# An antibody Fv against a DUF2846 domain-containing protein

The target was a DUF2846 domain-containing protein from Planctomycetota, possibly a single domain of it: MADQDETGVEIKLWFFPLAFFLFACTPRIQIDGKTYKRYWGTHFFDLAPGRHKVTIYFPYIFMPRCGENSVTIELEHDEVVCVSYFMPPWVFAKGFLSVS

The starting antibody Fv had these variable domains: VH: QVQLQQSDAELVKPGASVKISCKASGYTFPFDEFHWAKQKPEQGLEWIGYIYALSNVAKYNEKFKGKATLTADKSSSTAYMQLNSLTSEDSAVYFCKREDDDHWGQGTTLTVSS VL: DIQMTQSPASLSVSVGETVTITCRASENIEYSLAWYQQKQGKSPQLLVYAVSKLEDGVPSRFSGSGSGTQYSLKINSLQSEDFGSYYCQHDDKGTMTFGGGTRLEIK

The predicted pose of the binder on its target:
């Protein structure tokens, strides 16, 4: 087999619909210390097998790291883990992270 | 691709203050964290802090509180670091970096000379 | 406060040799570790992130490894352009911590 197998994380970023003002913010996805800017929606990151720390936050008015929360995932080769980040309407809360 | 242009080298006397700039070309400036680091000649890097440009909220390494003041000007897309009460220990090259860039700016050399 | 202890502080080696630089963290930093290369007079350049991932354009003779509190950068078959300084770096919620650096000199 010559094709590259998919190992990584699929990250879904979304928020409570009535908090539509959050569309003006661009979330940051931090994986193992490297930060990526990604719009709300679903994104895939190719990662090596092993443990990875995923941190998600977004800049908001006076809060450079609003909704910051982290999760550690474990990847086996040829495995894609899904991480869902949901931001509730109260901006002082951490975003909810779930792994599936 | 964002480029960071830092201000020119400075030669200043002890006790003075200096303001080093880091101009970002591109677009999303006010929503970014801009980090600063210090490197003394022939020594390692020390993180100073970052500035969140939209609201001028800064986070500092405790070692640099009182020495460094980080600010940003949204209209000119420029991050600033002011260094106060300069001594020879402040002679160094200072680098800036946007939080999600792989590149530090070109560096600004500060020489504090009596 | 997380502290990064990097060793050796300096190393004199010849082209073609294999070098290993280590970075020890004061506590478990998981995989949040990067390596930077800095040529004299230049700004630091990202070389390796997430312990073992090479930044685009970085030659495969570079490799990173480690976990927990112990991390390493290995350079196989050193080339003349590889001489300079190397720094490990950890990021925790926007706070950056650098190792003390390793100066790699031509023998």
């Amino acid at each position: 087999m010559a094709d590259q197998d998919e190992t990584g994380v699929e990250i879904k970023l979304w928020f409570f619909p009535l908090a539509f003002f959050l569309f003006a913010c661009t979330p940051r996805i931090q994986i193992d210390g490297k930060t990526y800017k990604r719009y709300w929606g679903t994104h895939f990151f190719d990662l090596a097998p092993g443990r990875h720390k995923v941190t998600i936050y977004f800049p908001y008015i006076f809060m450079p790291r609003c909704g910051e929360n982290s999760v550690t995932i474990e990847l086996e080769h040829d495995e894609v883990v899904c991480v869902s980040y949901f931001m509730p309407p109260w901006v002082f809360a951490k975003g909810f992270l779930s792994v599936s | 691709q964002v480029q960071l242009q830092q201000s020119d080298a400075e030669l200043v006397k002890p006790g003075a203050s200096v303001k080093i700039s880091c101009k970002a070309s591109g677009y999303t400036f006010p929503f970014d964290e801009f980090h600063w680091a210090k490197q003394k000649p022939e020594q390692g890097l020390e993180w100073i802090g970052y500035i969140y440009a939209l609201s001028n909220v800064a986070k500092y390494n405790e070692k640099f509180k009182g020495k460094a003041t980080l600010t940003a000007d949204k209209s000119s897309s420029t991050a600033y670091m002011q260094l106060n009460s300069l001594t020879s220990e402040d002679s160094a090259v200072y680098f800036c970096k946007r939080e999600d860039d792989d590149h530090w700016g070109q560096g600004t050399t500060l020489t504090v000379s009596s | 406060d997380i502290q990064m202890t990097q060793s050796p502080a300096s190393l004199s080696v010849s082209v073609g040799e294999t070098v290993t630089i280590t970075c020890r963290a004061s506590e478990n930093i998981e995989y949040s570790l990067a390596w930077y290369q800095q040529k004299q007079g230049k700004s630091p350049q990202l070389l390796v992130y997430a312990v073992s991932k090479l930044e685009d354009g970085v030659p495969s003779r570079f490799s990173g490894s480690g976990s927990g509190t112990q991390y390493s950068l290995k350079i196989n078959s050193l080339q003349s352009e590889d001489f300079g300084s190397y720094y490990c770096q950890h990021d925790d919620k926007g706070t950056m911590t650098f190792g003390g650096g390793t100066r790699l000199e031509i023998k």

The site combined a largely basic strand surface (Arg28, Lys34, Lys37, Arg51, Lys53), a turn at Asp32 and Gly33, and a hydrophobic loop from Pro59 to Pro64, followed by Arg65. Antibody residues are marked HC (heavy chain) or LC (light chain) and numbered sequentially along each chain; unmarked residues are the target's. Each round altered the parent sequence, meaning the best design so far. All structures and outcomes were computed, and none was tested experimentally.

## Round 1

HC threonine 28 was changed to arginine and HC leucine 54 to proline. The threonine had hydrogen-bonded to Lys37, and the leucine had rested against Ile61.

The variant scored below the parent sequence. HC Arg28 found no lasting partner, HC Pro54 only grazed Ile61, and hydrogen bonds to the Tyr60 and Ile61 backbone disappeared. Proline may have distorted CDR-H2, while arginine was probably unwelcome near a lysine.

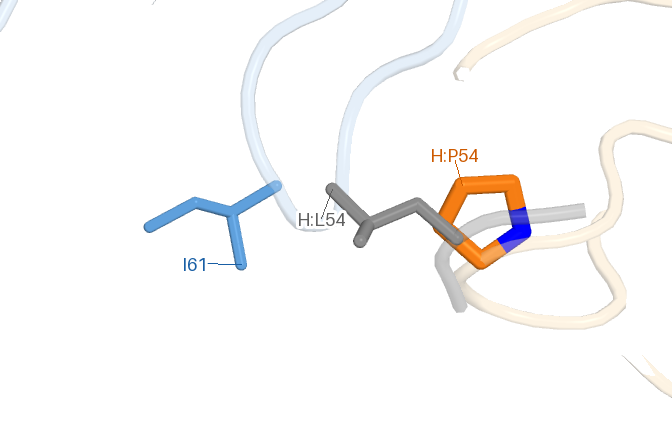
HC leucine 54 to proline beside Ile61, with the old side chain gray, the new one orange and target residues blue. The close-ups each come from a single predicted structure, whose polar contacts are dashed; some don't hold up in repeat predictions, and the text doesn't count them.

## Round 2

The replacements were HC glutamate 99 to phenylalanine and LC serine 32 to asparagine. The glutamate had formed a salt bridge with Arg28 and a hydrogen bond with Tyr57; the serine had touched Asp32.

Predicted binding was far weaker, and the complex could not be modelled reliably. Losing a carboxylate among basic residues was a plausible cause, though the asparagine could have contributed.

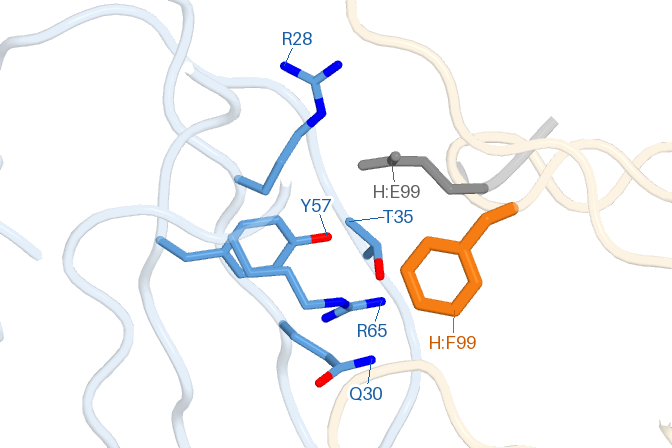
HC glutamate 99 to phenylalanine, with Arg28, Tyr57 and Arg65.

## Round 3

Two aromatic residues became acids: HC tyrosine 50 to glutamate and LC tyrosine 31 to glutamate. They had lain against Pro64 and against Asp32 and Arg51, respectively.

The variant scored level with the parent sequence, which was retained. Neither glutamate engaged the target, but HC Glu33 switched from Arg65 to Arg28 and HC Glu99 gained a hydrogen bond to Thr35. Such rearrangements may have offset the losses.

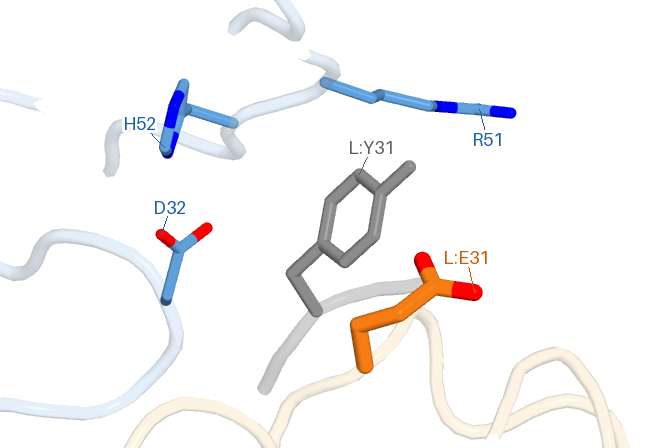
LC tyrosine 31 to glutamate, with Asp32, Arg51 and His52.

## Round 4

This round changed HC tyrosine 52 to glutamate and LC glycine 94 to leucine. The tyrosine had contacted Pro59 and Pro64 and hydrogen-bonded to the Tyr60 backbone; the glycine had just reached Arg65.

The pair scored far below the parent sequence and gave no dependable binding geometry. A charge was probably a poor substitute for a ring between prolines, although leucine might also have strained CDR-L3.

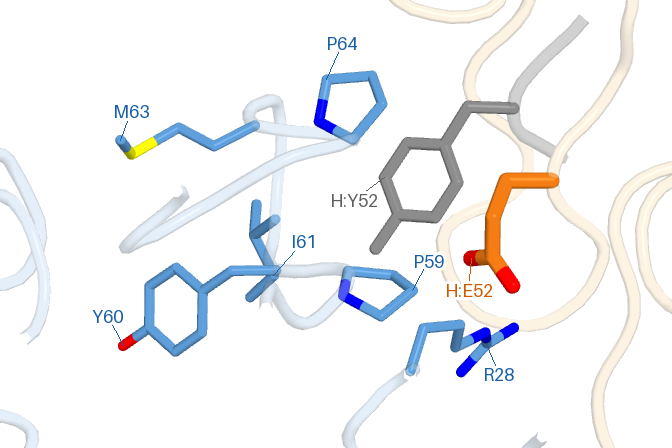
HC tyrosine 52 to glutamate, with Pro59, Tyr60 and Pro64.

## Round 5

HC leucine 54 to valine was combined with HC aspartate 102 to serine and LC glycine 94 to asparagine. The old residues had, respectively, covered Ile61, paired with Lys34 and skimmed Arg65.

Predicted binding was weaker. LC Asn94 hydrogen-bonded to Arg65, but the shorter valine scarcely reached Ile61 and the serine left Lys34. The losses apparently outweighed the new bond.

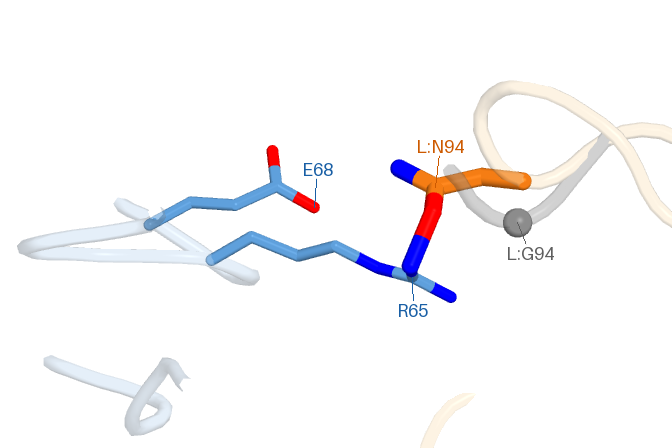
LC glycine 94 to asparagine, with Arg65 and Glu68.

## Round 6

The replacements were HC leucine 54 to tyrosine, LC tyrosine 31 to lysine and LC aspartate 91 to asparagine. The leucine had met Ile61, the tyrosine had met Asp32 and Arg51, and the aspartate had hydrogen-bonded to Gln30.

This variant scored above the parent sequence and succeeded it. HC Tyr54 kept the Ile61 contact, while LC Lys31 touched its neighbors only lightly. LC Asn91 bonded to the Gly33 backbone, and LC Glu30 formed a salt bridge with Lys53. Less negative charge near Asp32 may have helped, but no replacement was isolated.

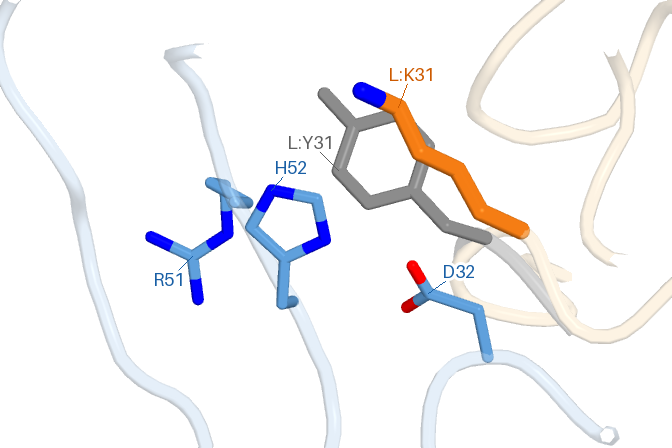
LC tyrosine 31 to lysine, with Asp32, Arg51 and His52.

## Round 7

CDR-L3 received LC asparagine 91 to glycine and LC lysine 93 to phenylalanine. The asparagine had bonded to the Gly33 backbone, and the lysine had brushed Arg65 and Glu68.

Predicted binding became weaker. Glycine lost hold of the target, and phenylalanine settled against Glu68. A ring beside a carboxylate was probably poor compensation for a hydrogen bond.

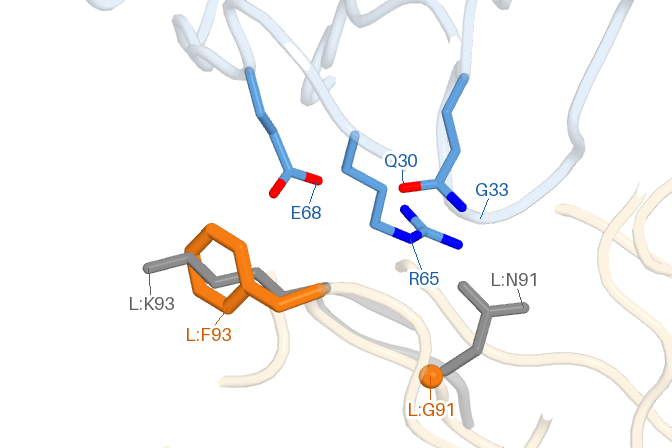
LC asparagine 91 to glycine and LC lysine 93 to phenylalanine, with Gly33, Arg65 and Glu68.

## Round 8

HC threonine 28 was changed to glutamine and HC tyrosine 54 back to leucine. The threonine had by then only grazed Lys37, while the tyrosine had covered Ile61.

The score was essentially unchanged, and the parent sequence stayed. Glutamine made no persistent contact, and leucine covered Ile61 again. Either large hydrophobic residue seemed adequate, suggesting that round 6 owed more to its LC replacements.

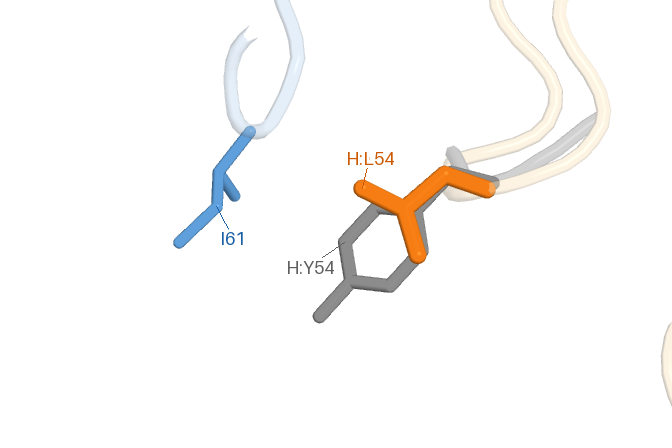
HC tyrosine 54 to leucine, with Ile61.

## Round 9

The replacements were HC serine 55 to glycine and LC serine 32 to valine. The HC serine had touched Phe62 and bonded to the Ile61 backbone; the LC serine had made glancing contact with Asp32 and Gly33.

Predicted binding was stronger, and both were carried forward. Valine fitted against Asp32 and Lys53, while glycine gave up the hydrogen bond. HC Glu99 shifted from Arg28 to Arg65 and Thr35. Valine may have filled a gap, or glycine may have relaxed the CDR-H2 turn.

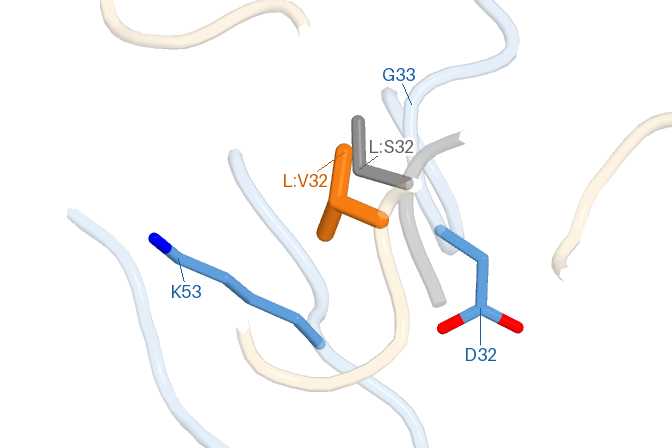
LC serine 32 to valine, with Asp32, Gly33 and Lys53.

## Round 10

HC glutamate 33 to aspartate accompanied LC valine 32 to glutamine. The glutamate had paired with Arg65, and the valine had sat against Asp32 and Lys53.

The variant fell below the parent sequence. Aspartate, one methylene shorter, missed Arg65, and glutamine exchanged Lys53 for Gly33. Salt bridges from HC Glu99 to Arg65 and LC Glu55 to Lys34 also vanished. Reach, as well as charge, probably mattered.

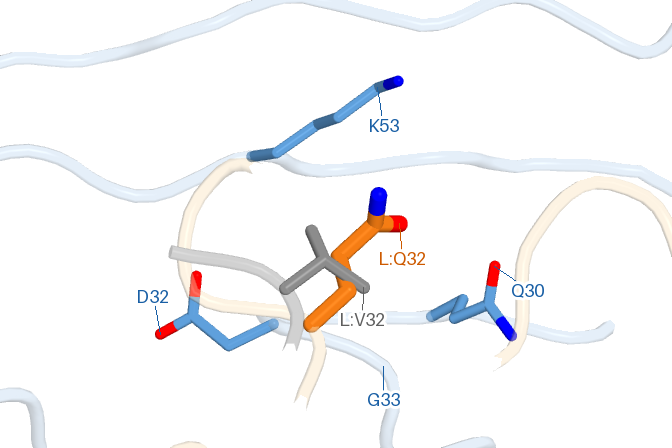
LC valine 32 to glutamine, with Asp32, Gly33 and Lys53.

## Round 11

CDR-H3 received HC aspartate 100 to proline and HC aspartate 102 to serine. The first aspartate had lain against Thr35 and paired with Lys37; the second had paired with Lys34.

Predicted binding was about the same, so neither was adopted. Both salt bridges were gone, but proline still covered Thr35 and Lys37. These charges seemed dispensable, perhaps because other acids already served both lysines.

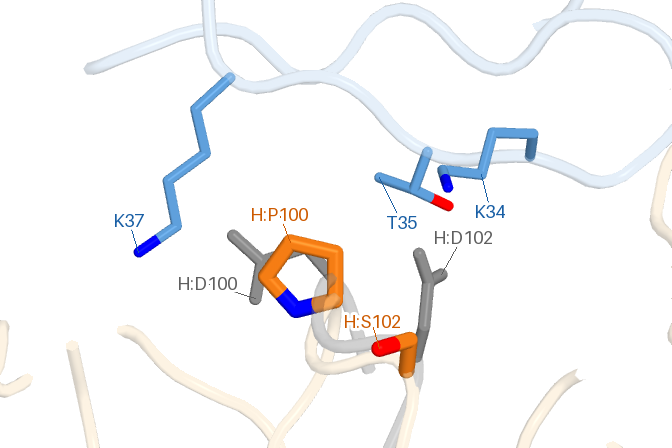
HC aspartate 100 to proline and HC aspartate 102 to serine, with Lys34, Thr35 and Lys37.

## Round 12

This round changed HC tyrosine 50 to arginine and HC valine 57 to threonine. Both had rested against Pro64.

The result scored far below the parent sequence. Arginine put positive charge beside Arg65, and threonine merely brushed Phe62. Because glutamate had been tolerated at HC position 50, repulsion and the loss of valine were likelier causes than the missing ring alone.

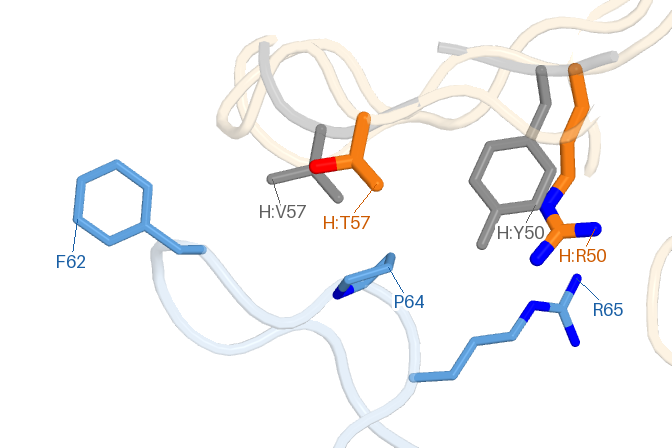
HC tyrosine 50 to arginine and HC valine 57 to threonine, with Phe62, Pro64 and Arg65.

## Round 13

HC tyrosine 52 to tryptophan was paired with HC aspartate 100 to tyrosine. The old tyrosine had nestled among Pro59, Ile61, Phe62, Met63 and Pro64, while the aspartate had contacted Thr35 and Lys37.

Predicted binding was weaker. Tryptophan kept the prolines and a bond to the Ile61 backbone, but lost its close fit to the intervening residues. HC Tyr100 covered Thr35 and Lys37 without a salt bridge. The larger indole may have fitted the loop poorly.

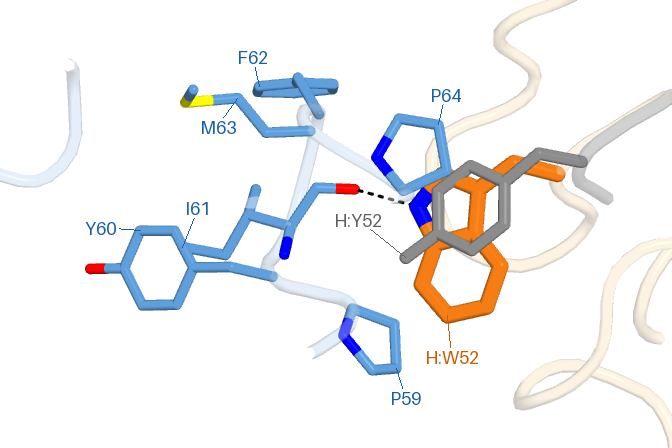
HC tyrosine 52 to tryptophan, with the target loop from Pro59 to Pro64.

## Round 14

The replacements were HC tyrosine 27 to glutamate, HC tyrosine 50 to serine and LC lysine 53 to arginine. HC Tyr27 had no regular partner, HC Tyr50 had met Pro64, and the lysine had grazed Asp46.

Together they scored below the parent sequence. Arginine bonded to the Asp46 backbone, glutamate hardly reached Lys37, and serine left Pro64. The contacts did not single out a cause, since HC Tyr50 had been removed without penalty in round 3.

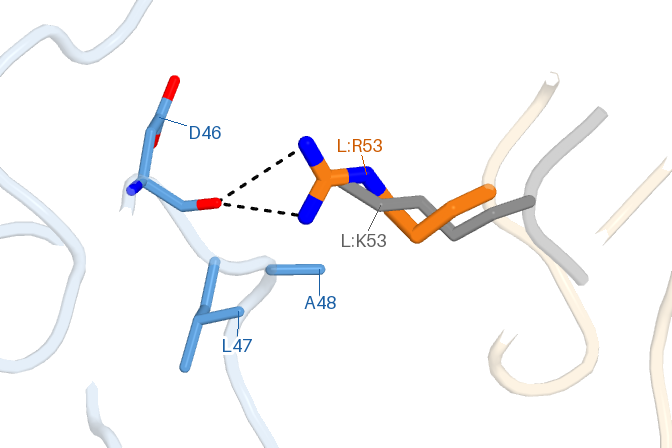
LC lysine 53 to arginine, with Asp46, Leu47 and Ala48.

## Round 15

HC aspartate 100 was changed to tyrosine and LC glutamate 30 to glycine. The aspartate had contacted Thr35 and paired with Lys37; the glutamate had paired with Lys53 and hydrogen-bonded to Thr72.

Predicted binding was stronger, and this became the parent sequence. Tyrosine covered Thr35 and Lys37 and hydrogen-bonded to the lysine, while glycine lost contact. HC Glu99 regained Arg28, and LC Lys31 closed on Asp32. The ring probably suited the lysine's aliphatic stem, which would implicate tryptophan in round 13, although glycine may have shared the credit here.

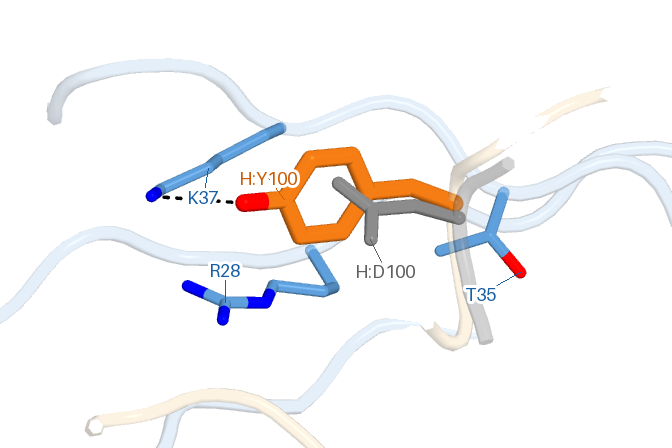
HC aspartate 100 to tyrosine, with Arg28, Thr35 and Lys37.

## Round 16

HC tyrosine 50 to histidine was combined with HC tyrosine 100 to arginine. The rings had contacted Pro64 and the Thr35–Lys37 patch, respectively.

The variant scored below the parent sequence. Histidine made no lasting contact, and arginine lay close to Arg28 and Lys37. Salt bridges from HC Asp32 to Lys37 and HC Glu99 to Arg28 disappeared, consistent with the added cation disrupting that network.

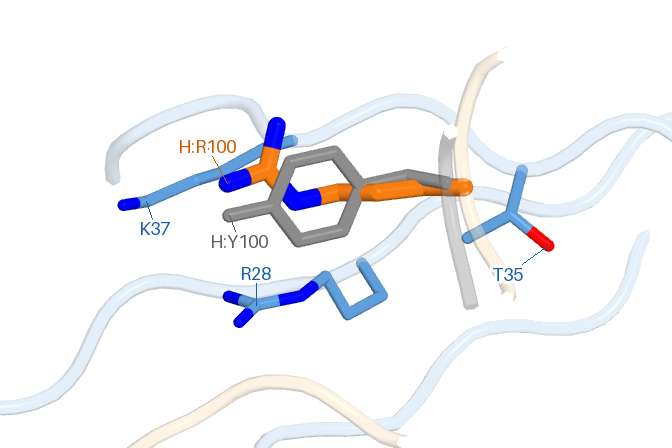
HC tyrosine 100 to arginine, with Arg28, Thr35 and Lys37.

## Round 17

This round changed HC valine 57 to alanine and LC leucine 33 to arginine. The valine had leaned on Phe62 and Pro64, while the leucine had scarcely touched Asp32.

Predicted binding was far weaker, although arginine formed a salt bridge with Asp32. Alanine largely withdrew from the hydrophobic loop, and LC residues 31, 32 and 91 lost contacts. Since LC position 33 usually points into the domain, arginine may also have disturbed CDR-L1.

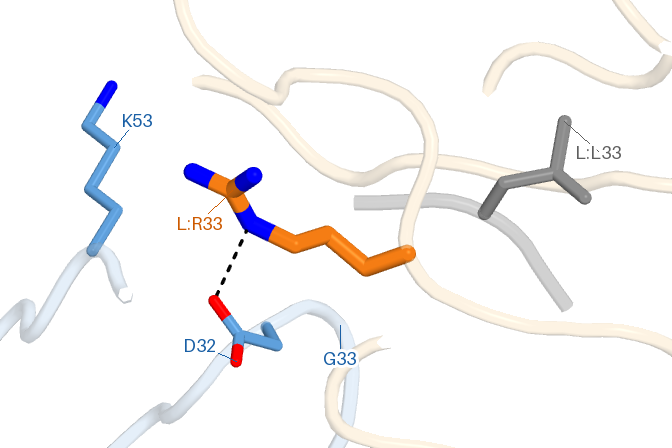
LC leucine 33 to arginine, with Asp32, Gly33 and Lys53.

## Round 18

The replacements were HC phenylalanine 31 to tyrosine, HC glutamate 33 to arginine and LC asparagine 91 to threonine. The phenylalanine had touched Pro59 and bonded through its backbone to Arg28. The glutamate had paired with Arg65, and the asparagine had bonded to the Gly33 backbone.

The variant scored far below the parent sequence, with no trustworthy model of the complex. Charge reversal opposite Arg65 was the likeliest cause, though it was not tested alone.

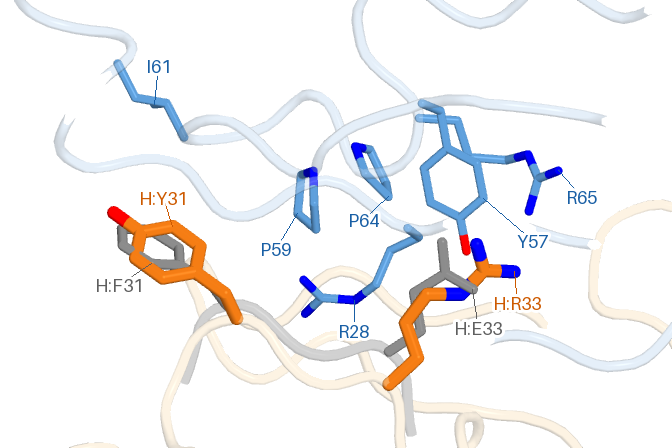
HC phenylalanine 31 to tyrosine and HC glutamate 33 to arginine, with Arg28, Pro59 and Arg65.

## What the predictions favored

The best design came from round 15 and scored far above the start, with a confidently modelled interface. It carried HC Tyr54, Gly55 and Tyr100, and LC Gly30, Lys31, Val32 and Asn91.

Its sequence was: VH: QVQLQQSDAELVKPGASVKISCKASGYTFPFDEFHWAKQKPEQGLEWIGYIYAYGNVAKYNEKFKGKATLTADKSSSTAYMQLNSLTSEDSAVYFCKREYDDHWGQGTTLTVSS VL: DIQMTQSPASLSVSVGETVTITCRASENIGKVLAWYQQKQGKSPQLLVYAVSKLEDGVPSRFSGSGSGTQYSLKINSLQSEDFGSYYCQHNDKGTMTFGGGTRLEIK

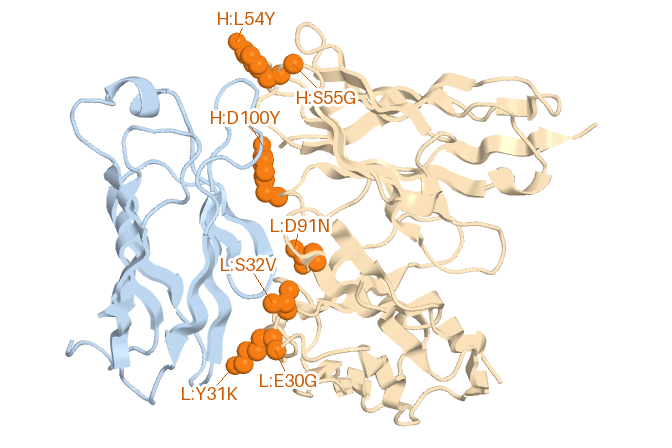
The final complex, with the target pale blue, the antibody pale orange and side chains that differ from the start as orange spheres.

At the Pro59–Pro64 loop, the predictions favored tyrosine at HC 52, valine at HC 57 and a large hydrophobic residue at HC 54, with HC Tyr50 apparently less essential. At the basic surface, they favored acids at HC 32, 33 and 99 to meet Arg28, Lys37 and Arg65, with glutamate's reach at HC 33, and an uncharged ring at HC 100 over Thr35 and Lys37. Around Asp32 and Gly33, they favored compact valine at LC 32 and asparagine's hydrogen bond from LC 91.

Variants fared worse when they placed arginine near the target's basic residues or at LC 33, shrank the side chains at HC 54 or 57, or replaced HC Tyr52 or Glu99. Because replacements always came in groups, these preferences remained inferences. A new salt bridge or hydrogen bond did little for predicted binding when the fit to the hydrophobic loop was lost.